The target is a transcriptional regulator of the CarD family from Clostridium, and the sequence modelled here may be one domain of it: MFKVDEYIMCARNGVCRVIDIVVPDIKRDNNSSEYYKLQPVYDNKSIVYIPVNSDKIIMRELISKEKAKDLINNINLIEDLSFADDKVREQKYKEIIHTYKCKELIKIVKTLYSKKKKSSVEKSRNTTIDNKYLKVAEDYLLGELSISLDISKEEVENYIVESMKRYA

The starting antibody, heavy chain (HC) and light chain (LC), each numbered straight through from its own first residue: VH: EVQLQQSGPVLVKPGASVKISCKASGYTSTKSDTHWVRQSNGKSLEWIGRIMPETGRKSYKHNFKDKASLTVDKSSSTAYMELHSLTSEDSAVYYCARKFGSYWGQGTTLTVSS VL: QAVVTQESALTTSPGETVTLTCRSSTGPIGIGQFPNWVQEKPDHLFTGLIAGFGRRAPGVPARFSGSLIGDKAALTITGAQTEDEAIYFCALRYDTHRVFGGGTKLTVL

A model of the two together, with the target as the first chain:
Amino acid sequence: MFKVDEYIMCARNGVCRVIDIVVPDIKRDNNSSEYYKLQPVYDNKSIVYIPVNSDKIIMRELISKEKAKDLINNINLIEDLSFADDKVREQKYKEIIHTYKCKELIKIVKTLYSKKKKSSVEKSRNTTIDNKYLKVAEDYLLGELSISLDISKEEVENYIVESMKRYA
Amino acid sequence: EVQLQQSGPVLVKPGASVKISCKASGYTSTKSDTHWVRQSNGKSLEWIGRIMPETGRKSYKHNFKDKASLTVDKSSSTAYMELHSLTSEDSAVYYCARKFGSYWGQGTTLTVSS
Amino acid sequence: QAVVTQESALTTSPGETVTLTCRSSTGPIGIGQFPNWVQEKPDHLFTGLIAGFGRRAPGVPARFSGSLIGDKAALTITGAQTEDEAIYFCALRYDTHRVFGGGTKLTVL
């Protein structure tokens, strides 16, 4: 059970702060279960209510600082993504994103940062698809690592890039 | 070009509070942290703290937690540091820095008479 | 408490390559400590050289480069210029705070 003022990963909402734990007015039948009152960290005008015992929405503690450092420092151990065609590529991106896990999301970020460094003349649809899913993966990954490492998103991005250079 | 313009030199008595400003111009990213550093006696640099405008999160070196208060006004691209309960040991030149030390202000000399 | 150690002074000549080092009392420096390098010229004029992990700050000449060498962070000036005579500070991140070294006075004769 998460505590007030704790930061958590909440699927689709990204990193949220637990503002309160409330028992709202009856929403359905006679169950008066508790709800987390969540504020997305990067959209602080929004409030989200999720049942404490929800089995439909992924809610988890953030990656620890030590595991975040290990993840980035050992980026060479992270699987590179390869794609047979555009349909397989997009489906794989969706599967990875819907895990909401740093270890999975970083696969997209690593792969597409590497791709950006190499010159490519074929950039039409593939570039558009890649950019769409890179942005989504970055928003979740950099957002979580920023809070866990207590550094800016820009610093997280630079950390990843420099770790990749060390093993290139 | 990005320039950080700090407020001018300040001379105050012990026990006073002061507020130092740091206004960015040229490139006004609201996502970049502002760091504050001081240099005493023209020698060592001491990191004071940092404010992240995107999340509102602040961090202070332990000995500055009750000494300094960091804020930012995004509409004017201006960061502020308020220093409280000043003593002669707080006399130093105070700097703001953005983008991890890429850009530095010109410094604000604080003299606490004693 | 972590201590960041730099050479107190170094001397070089125009056109030479010189390397300044930065050591952490807590052990080998990793990229996660965000080694930064800052130049101080007379009258407290500070210029960022290497901002976060060896990235050269905008407008900094290409002769400046940051790296990790062994257990240390390093600032290399390839082909030193007379205007590079200055004091150079290294800063390292420890969790939420940063610690500066004592600075290296570089003389270019």

Every structure and every change in binding described below was computed by a model that scores predicted interfaces; none was measured in a laboratory.

The likely effect of HC Lys31Arg, made on the starting antibody as the first template, was predicted binding neither stronger nor weaker. Position 31 lies in CDR-H1. The template's lysine had no steady contact with the target, and the arginine found none either. LC Phe53 lost its packing against the target's Glu162, with no visible cost. Both side chains are positively charged, so the edit probably changed little that the target could sense. The template stayed as it was.

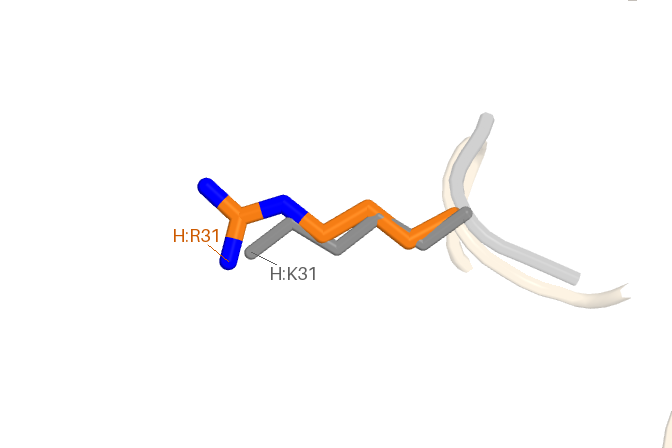
HC Lys31Arg in close-up, with the old side chain in gray and the new one in orange; the target would be blue, but none of its residues is close enough to be drawn. Each close-up shows one of several predicted models, with close polar atoms joined by dashes; some don't hold up in repeat predictions, and the text doesn't count them.

The model said that HC Lys99Ser, in CDR-H3, left the predicted interface with the target intact. In the template, Lys99 formed a salt bridge with the target's Glu154. Serine carries no charge, but it made a hydrogen bond to the same glutamate. LC Arg55 also lost its hydrogen bond to the target's Asn158. A polar partner for Glu154 may have been enough here, even without the charge. The edit was not carried forward.

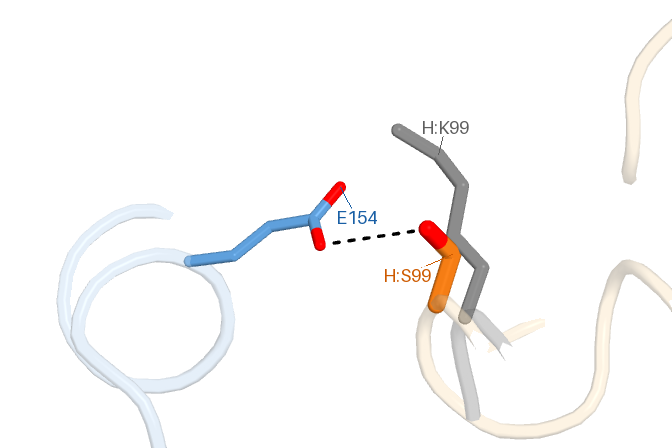
HC Lys99Ser beside the target's Glu154.

Introduce HC Ser59Met, and what you got was no shift in predicted binding. Ser59 sits in CDR-H2, where it hydrogen-bonded to the target's Asp150. Methionine is longer and nonpolar; it lost that bond and only grazed the aspartate. Since the prediction held steady, the serine's hydrogen bond was probably not essential to the interface. The template kept its serine.

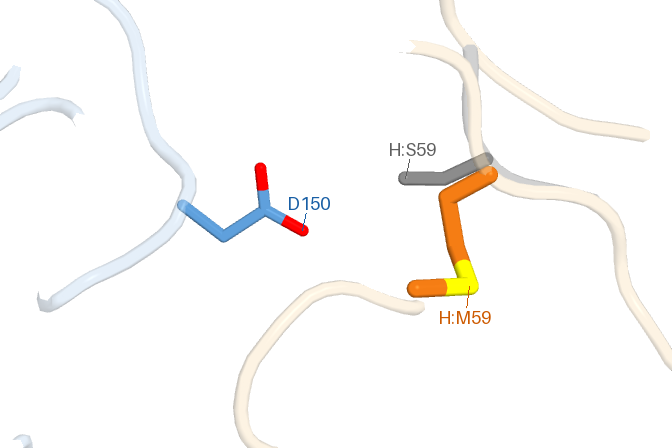
HC Ser59Met beside the target's Asp150.

Under LC Arg98Tyr, the affinity of this binder was not expected to move. Arg98, in CDR-L3, made a salt bridge with the target's Glu155. The uncharged tyrosine could not replace it and settled into no steady contact. Nearby, LC Asp95 lost its salt bridge with the target's Lys69 but kept the one with Lys65. On paper this looks costly, and the contacts do not explain why the prediction was unchanged. Arg98 stayed in the template.

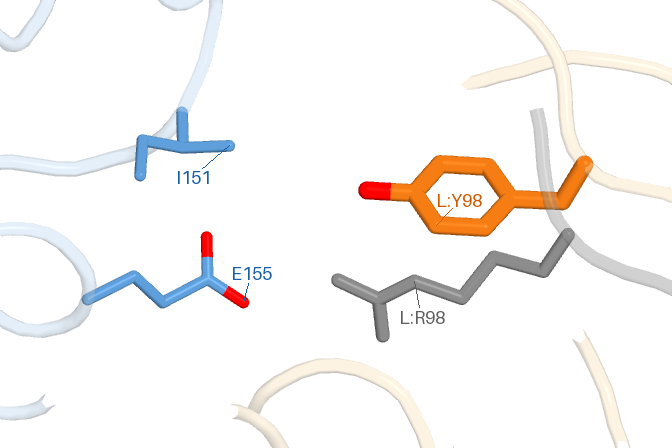
LC Arg98Tyr near the target's Ile151 and Glu155.

Were the binder to take on HC Phe100Tyr, the predicted result would be no change in binding. Phe100, in CDR-H3, packed against the target's Glu154 and Glu155. Tyrosine kept that packing and added hydrogen bonds to Glu154, both to its side chain and to its backbone. The new bonds brought no predicted gain, perhaps because a polar hydroxyl gives up contact with water in order to make them. The template kept its phenylalanine.

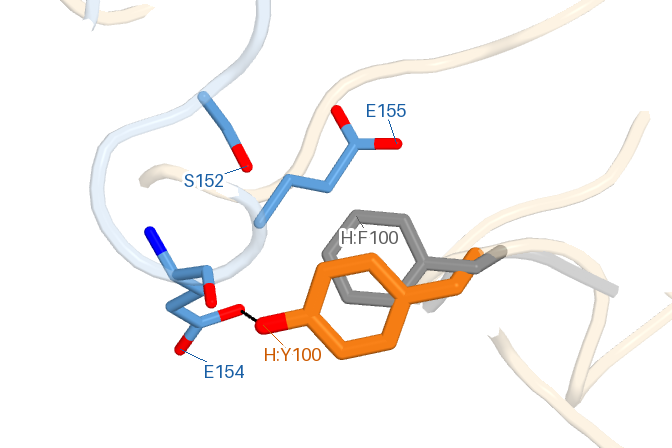
HC Phe100Tyr near the target's Ser152, Glu154 and Glu155.

The likely effect of HC Phe100His, at the same CDR-H3 position, was predicted binding neither stronger nor weaker. Where phenylalanine had packed against both Glu154 and Glu155 of the target, histidine packed only against Glu155, to which it also made a hydrogen bond. Histidine is smaller and more polar than phenylalanine, so the new bond may have made up for the lost packing. This edit, too, was left out of the template.

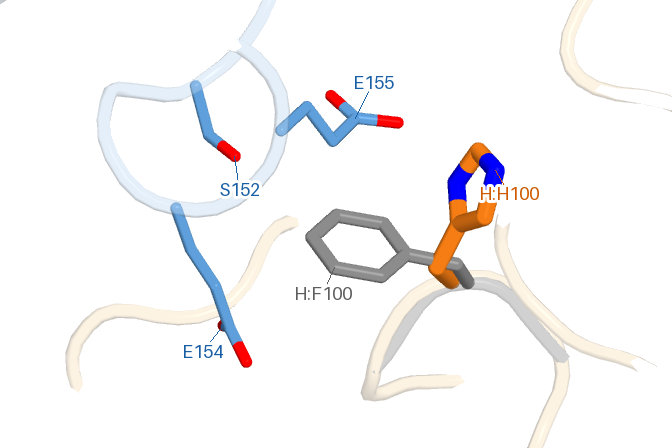
HC Phe100His near the target's Ser152, Glu154 and Glu155.

The model said that LC Phe34Ile left the predicted interface with the target intact. Phe34, in CDR-L1, packed against the target's Ile151, Glu155 and Tyr159. Isoleucine, smaller and not aromatic, kept only Ile151. Elsewhere, HC Arg57 lost its hydrogen bond to the target's Tyr7, and LC Asp95 lost its salt bridge with Lys69. Keeping one nonpolar residue against another may have preserved the part that mattered most. The template retained Phe34.

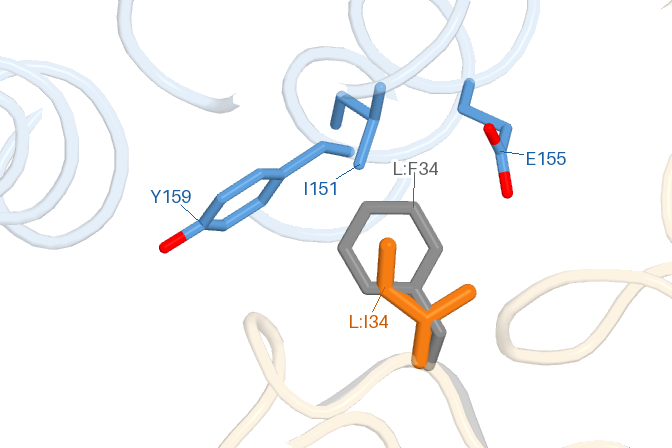
LC Phe34Ile near the target's Ile151, Glu155 and Tyr159.

Introduce HC Phe100Leu, and what you got was no shift in predicted binding. In the template, Phe100 lay against the target's Glu154 and Glu155; leucine, shorter and not aromatic, had no steady contact with either. Tyrosine and histidine had also left the prediction unchanged at this position, so the packing of residue 100 on these acidic residues probably contributed little. The phenylalanine remained in the template.

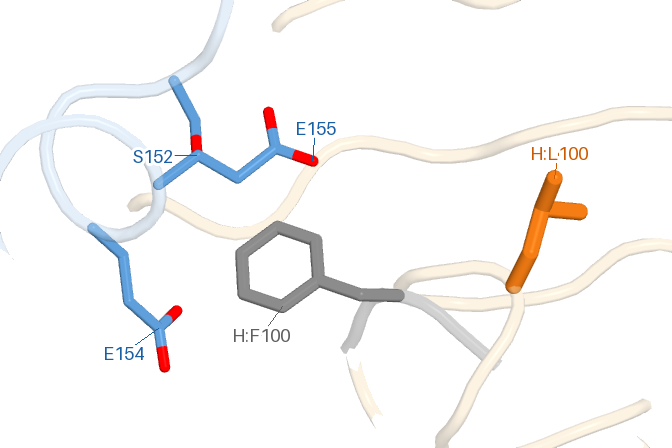
HC Phe100Leu near the target's Ser152, Glu154 and Glu155.

Under LC Phe53Lys, the affinity of this binder was not expected to move. Phe53, in CDR-L2, packed against the target's Asn158, Tyr159 and Glu162. Lysine gave up the first two but stayed against Glu162 and formed a salt bridge with it. LC Arg55 lost its hydrogen bond to Asn158, and LC Asp95 its salt bridge with Lys69. The attraction of opposite charges at Glu162 plausibly offset the lost aromatic packing. The template did not change.

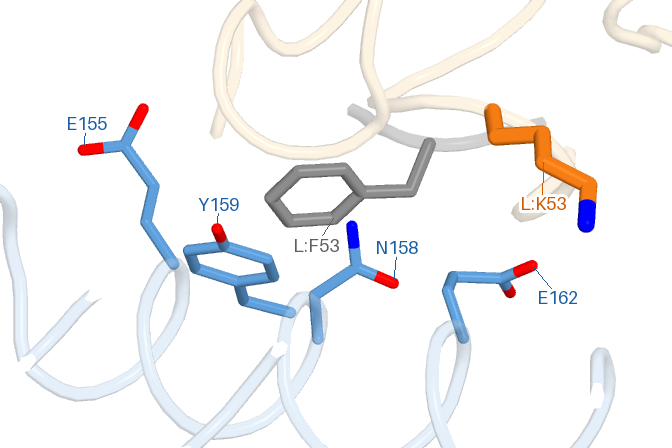
LC Phe53Lys near the target's Glu155, Asn158, Tyr159 and Glu162.

Were the binder to take on HC Ser59Asp, the predicted result would be a large loss of binding. In CDR-H2 of the template, Ser59 hydrogen-bonded to the target's Asp150. The edit put a second negative charge beside that aspartate. HC Met52 lost its packing on Asp150, HC Thr55 its packing on Tyr42, and HC Arg57 its hydrogen bond to Tyr7, while HC Lys99 gained packing on Glu154. Ser59Met had also lost the serine's hydrogen bond without a predicted penalty, so repulsion between like charges is the likelier cause. The edit was rejected.

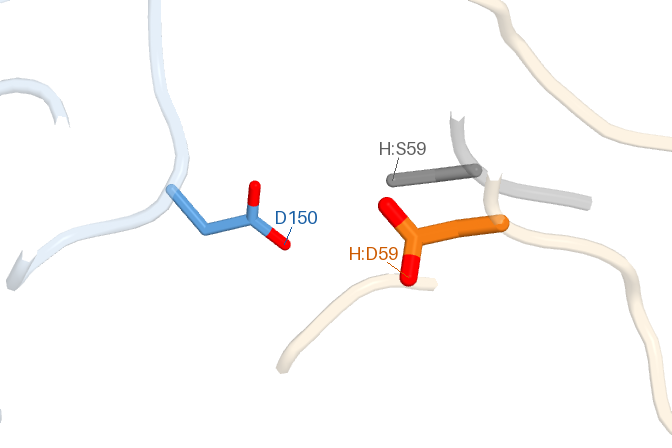
HC Ser59Asp beside the target's Asp150.

The likely effect of HC Glu54Thr was predicted binding neither stronger nor weaker. Glu54, in CDR-H2, packed against the target's Tyr42 and made a salt bridge with its Lys153. Threonine kept the packing but, having no charge, lost the salt bridge. Its neighbor HC Thr55 moved its packing from Val41 and Tyr42 to Tyr7, and HC Arg57 lost its hydrogen bond to Tyr7. The retained contact with Tyr42 may have mattered more than the charge pair. Glu54 stayed in the template.

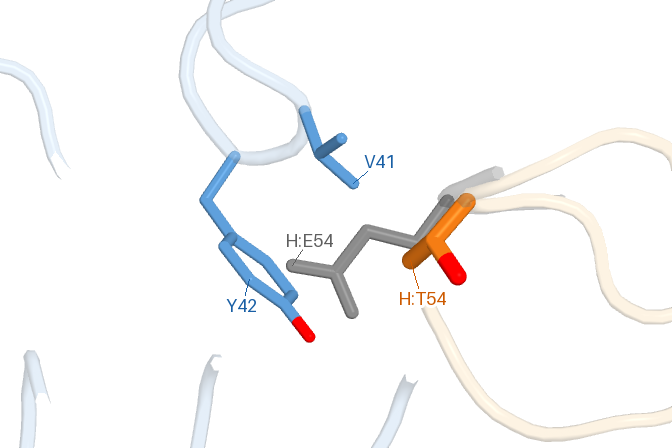
HC Glu54Thr near the target's Val41 and Tyr42, with the old binder laid onto the new pose.

The model said that LC Ile31Pro strengthened the predicted interface with the target. Ile31, in CDR-L1, packed against the target's Tyr159, Glu162 and Ser163. Proline kept all of these and reached Arg166 as well. HC Phe100 and LC Phe34 gained packing on Asn158, while HC Met52 exchanged Asp150 for Ser152. Both side chains are nonpolar, so polarity alone does not explain the gain; the broader packing is a plausible reason. This edit was carried forward, and the template now had LC Pro31.

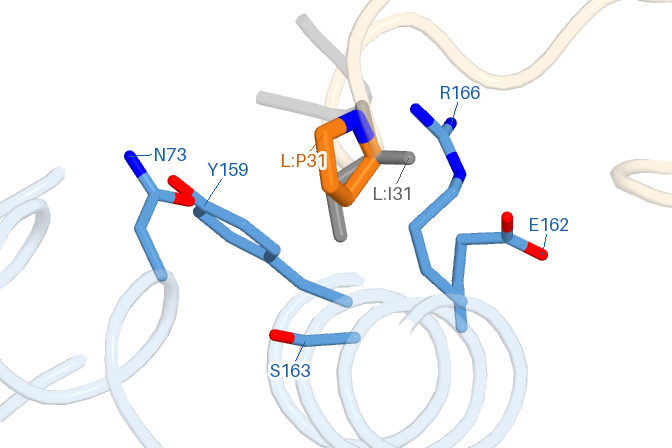
LC Ile31Pro near the target's Asn73, Tyr159, Glu162, Ser163 and Arg166.

Introduce HC Lys31Arg into this new template, and what you got was no shift in predicted binding. The CDR-H1 lysine still had no steady contact with the target, and the arginine managed only a light touch on Ser152. HC Glu54 lost its salt bridge with the target's Lys153. As on the starting antibody, one positive side chain replaced another at the edge of the interface, which probably left little to gain or lose. Lys31 stayed.

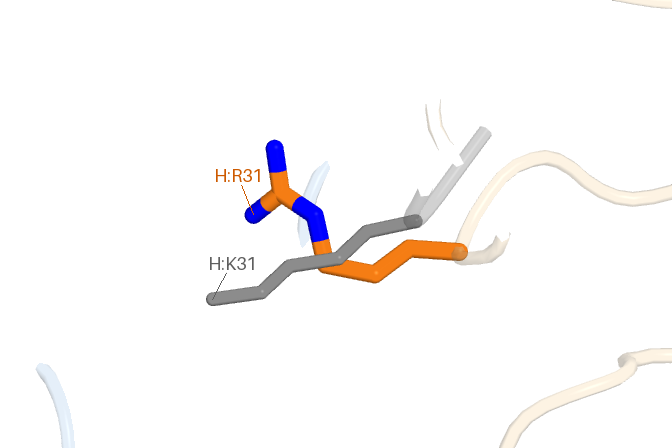
HC Lys31Arg in the template carrying LC Pro31, with no target residue close enough to be drawn.

Under HC Met52Ile, the affinity of this binder was predicted to move upward. Met52, in CDR-H2, packed against the target's Ile151 and Ser152, and isoleucine packed against the same pair. LC Asp95 gained a salt bridge with Lys65, while HC Glu54 lost its own with Lys153. The direct contacts do not account for the improvement, though the new pairing of opposite charges at Lys65 may have helped. The edit was carried forward alongside LC Pro31.

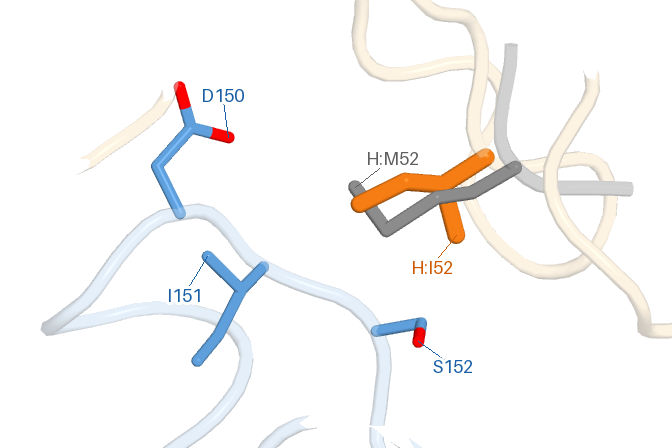
HC Met52Ile near the target's Asp150, Ile151 and Ser152.

The best design overall carried LC Ile31Pro and HC Met52Ile together, and was predicted to bind far more strongly than the starting antibody: VH: EVQLQQSGPVLVKPGASVKISCKASGYTSTKSDTHWVRQSNGKSLEWIGRIIPETGRKSYKHNFKDKASLTVDKSSSTAYMELHSLTSEDSAVYYCARKFGSYWGQGTTLTVSS VL: QAVVTQESALTTSPGETVTLTCRSSTGPIGPGQFPNWVQEKPDHLFTGLIAGFGRRAPGVPARFSGSLIGDKAALTITGAQTEDEAIYFCALRYDTHRVFGGGTKLTVL

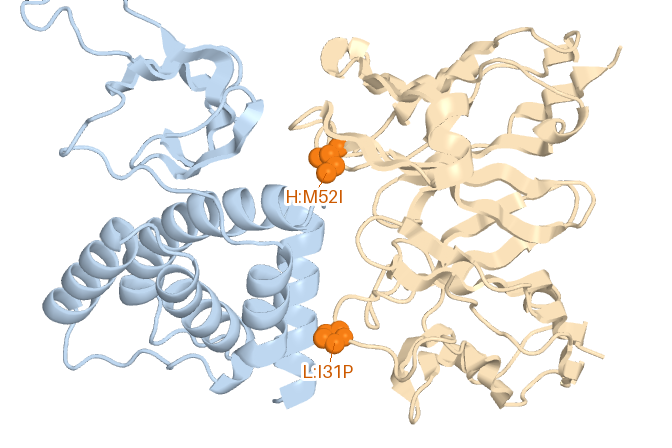
The whole final complex, with the target in pale blue, the binder in pale orange, and the side chains that differ from the start shown as orange spheres.

What the predictions favor for this target is a binder that sets compact nonpolar side chains against its mixed surface and matches its charges with opposite ones. The clearest gains came at LC 31, where proline packed along Tyr159, Glu162, Ser163 and Arg166, and at HC 52, where isoleucine sat against Ile151 and Ser152. Both replaced residues that were already nonpolar, so shape and fit seem to matter there as well as greasiness.

Asp150 is the main point of caution. In the final model, HC Arg50 and HC Arg57 both form salt bridges with it, which suits its negative charge, although neither arginine was tested by an edit. HC 59, beside the same aspartate, accepted serine or methionine, but aspartate there was predicted to be severely damaging. Negative charge should be kept away from this spot.

Other positions look forgiving when changed one at a time. HC 100 tolerated aromatic, polar and aliphatic side chains, HC 99 accepted serine for lysine, and LC 34, LC 53, LC 98 and HC 54 each lost contacts without a predicted cost. HC 31 hardly met the target at all. These results do not show that several such losses could be combined safely. LC Asp95, which pairs with Lys65 and Lys69, and LC Arg55, which bonds to Asn158, are sensible to keep, but they too were never edited directly. A new contact is no guarantee of a gain, as the extra hydrogen bonds of tyrosine at HC 100 showed.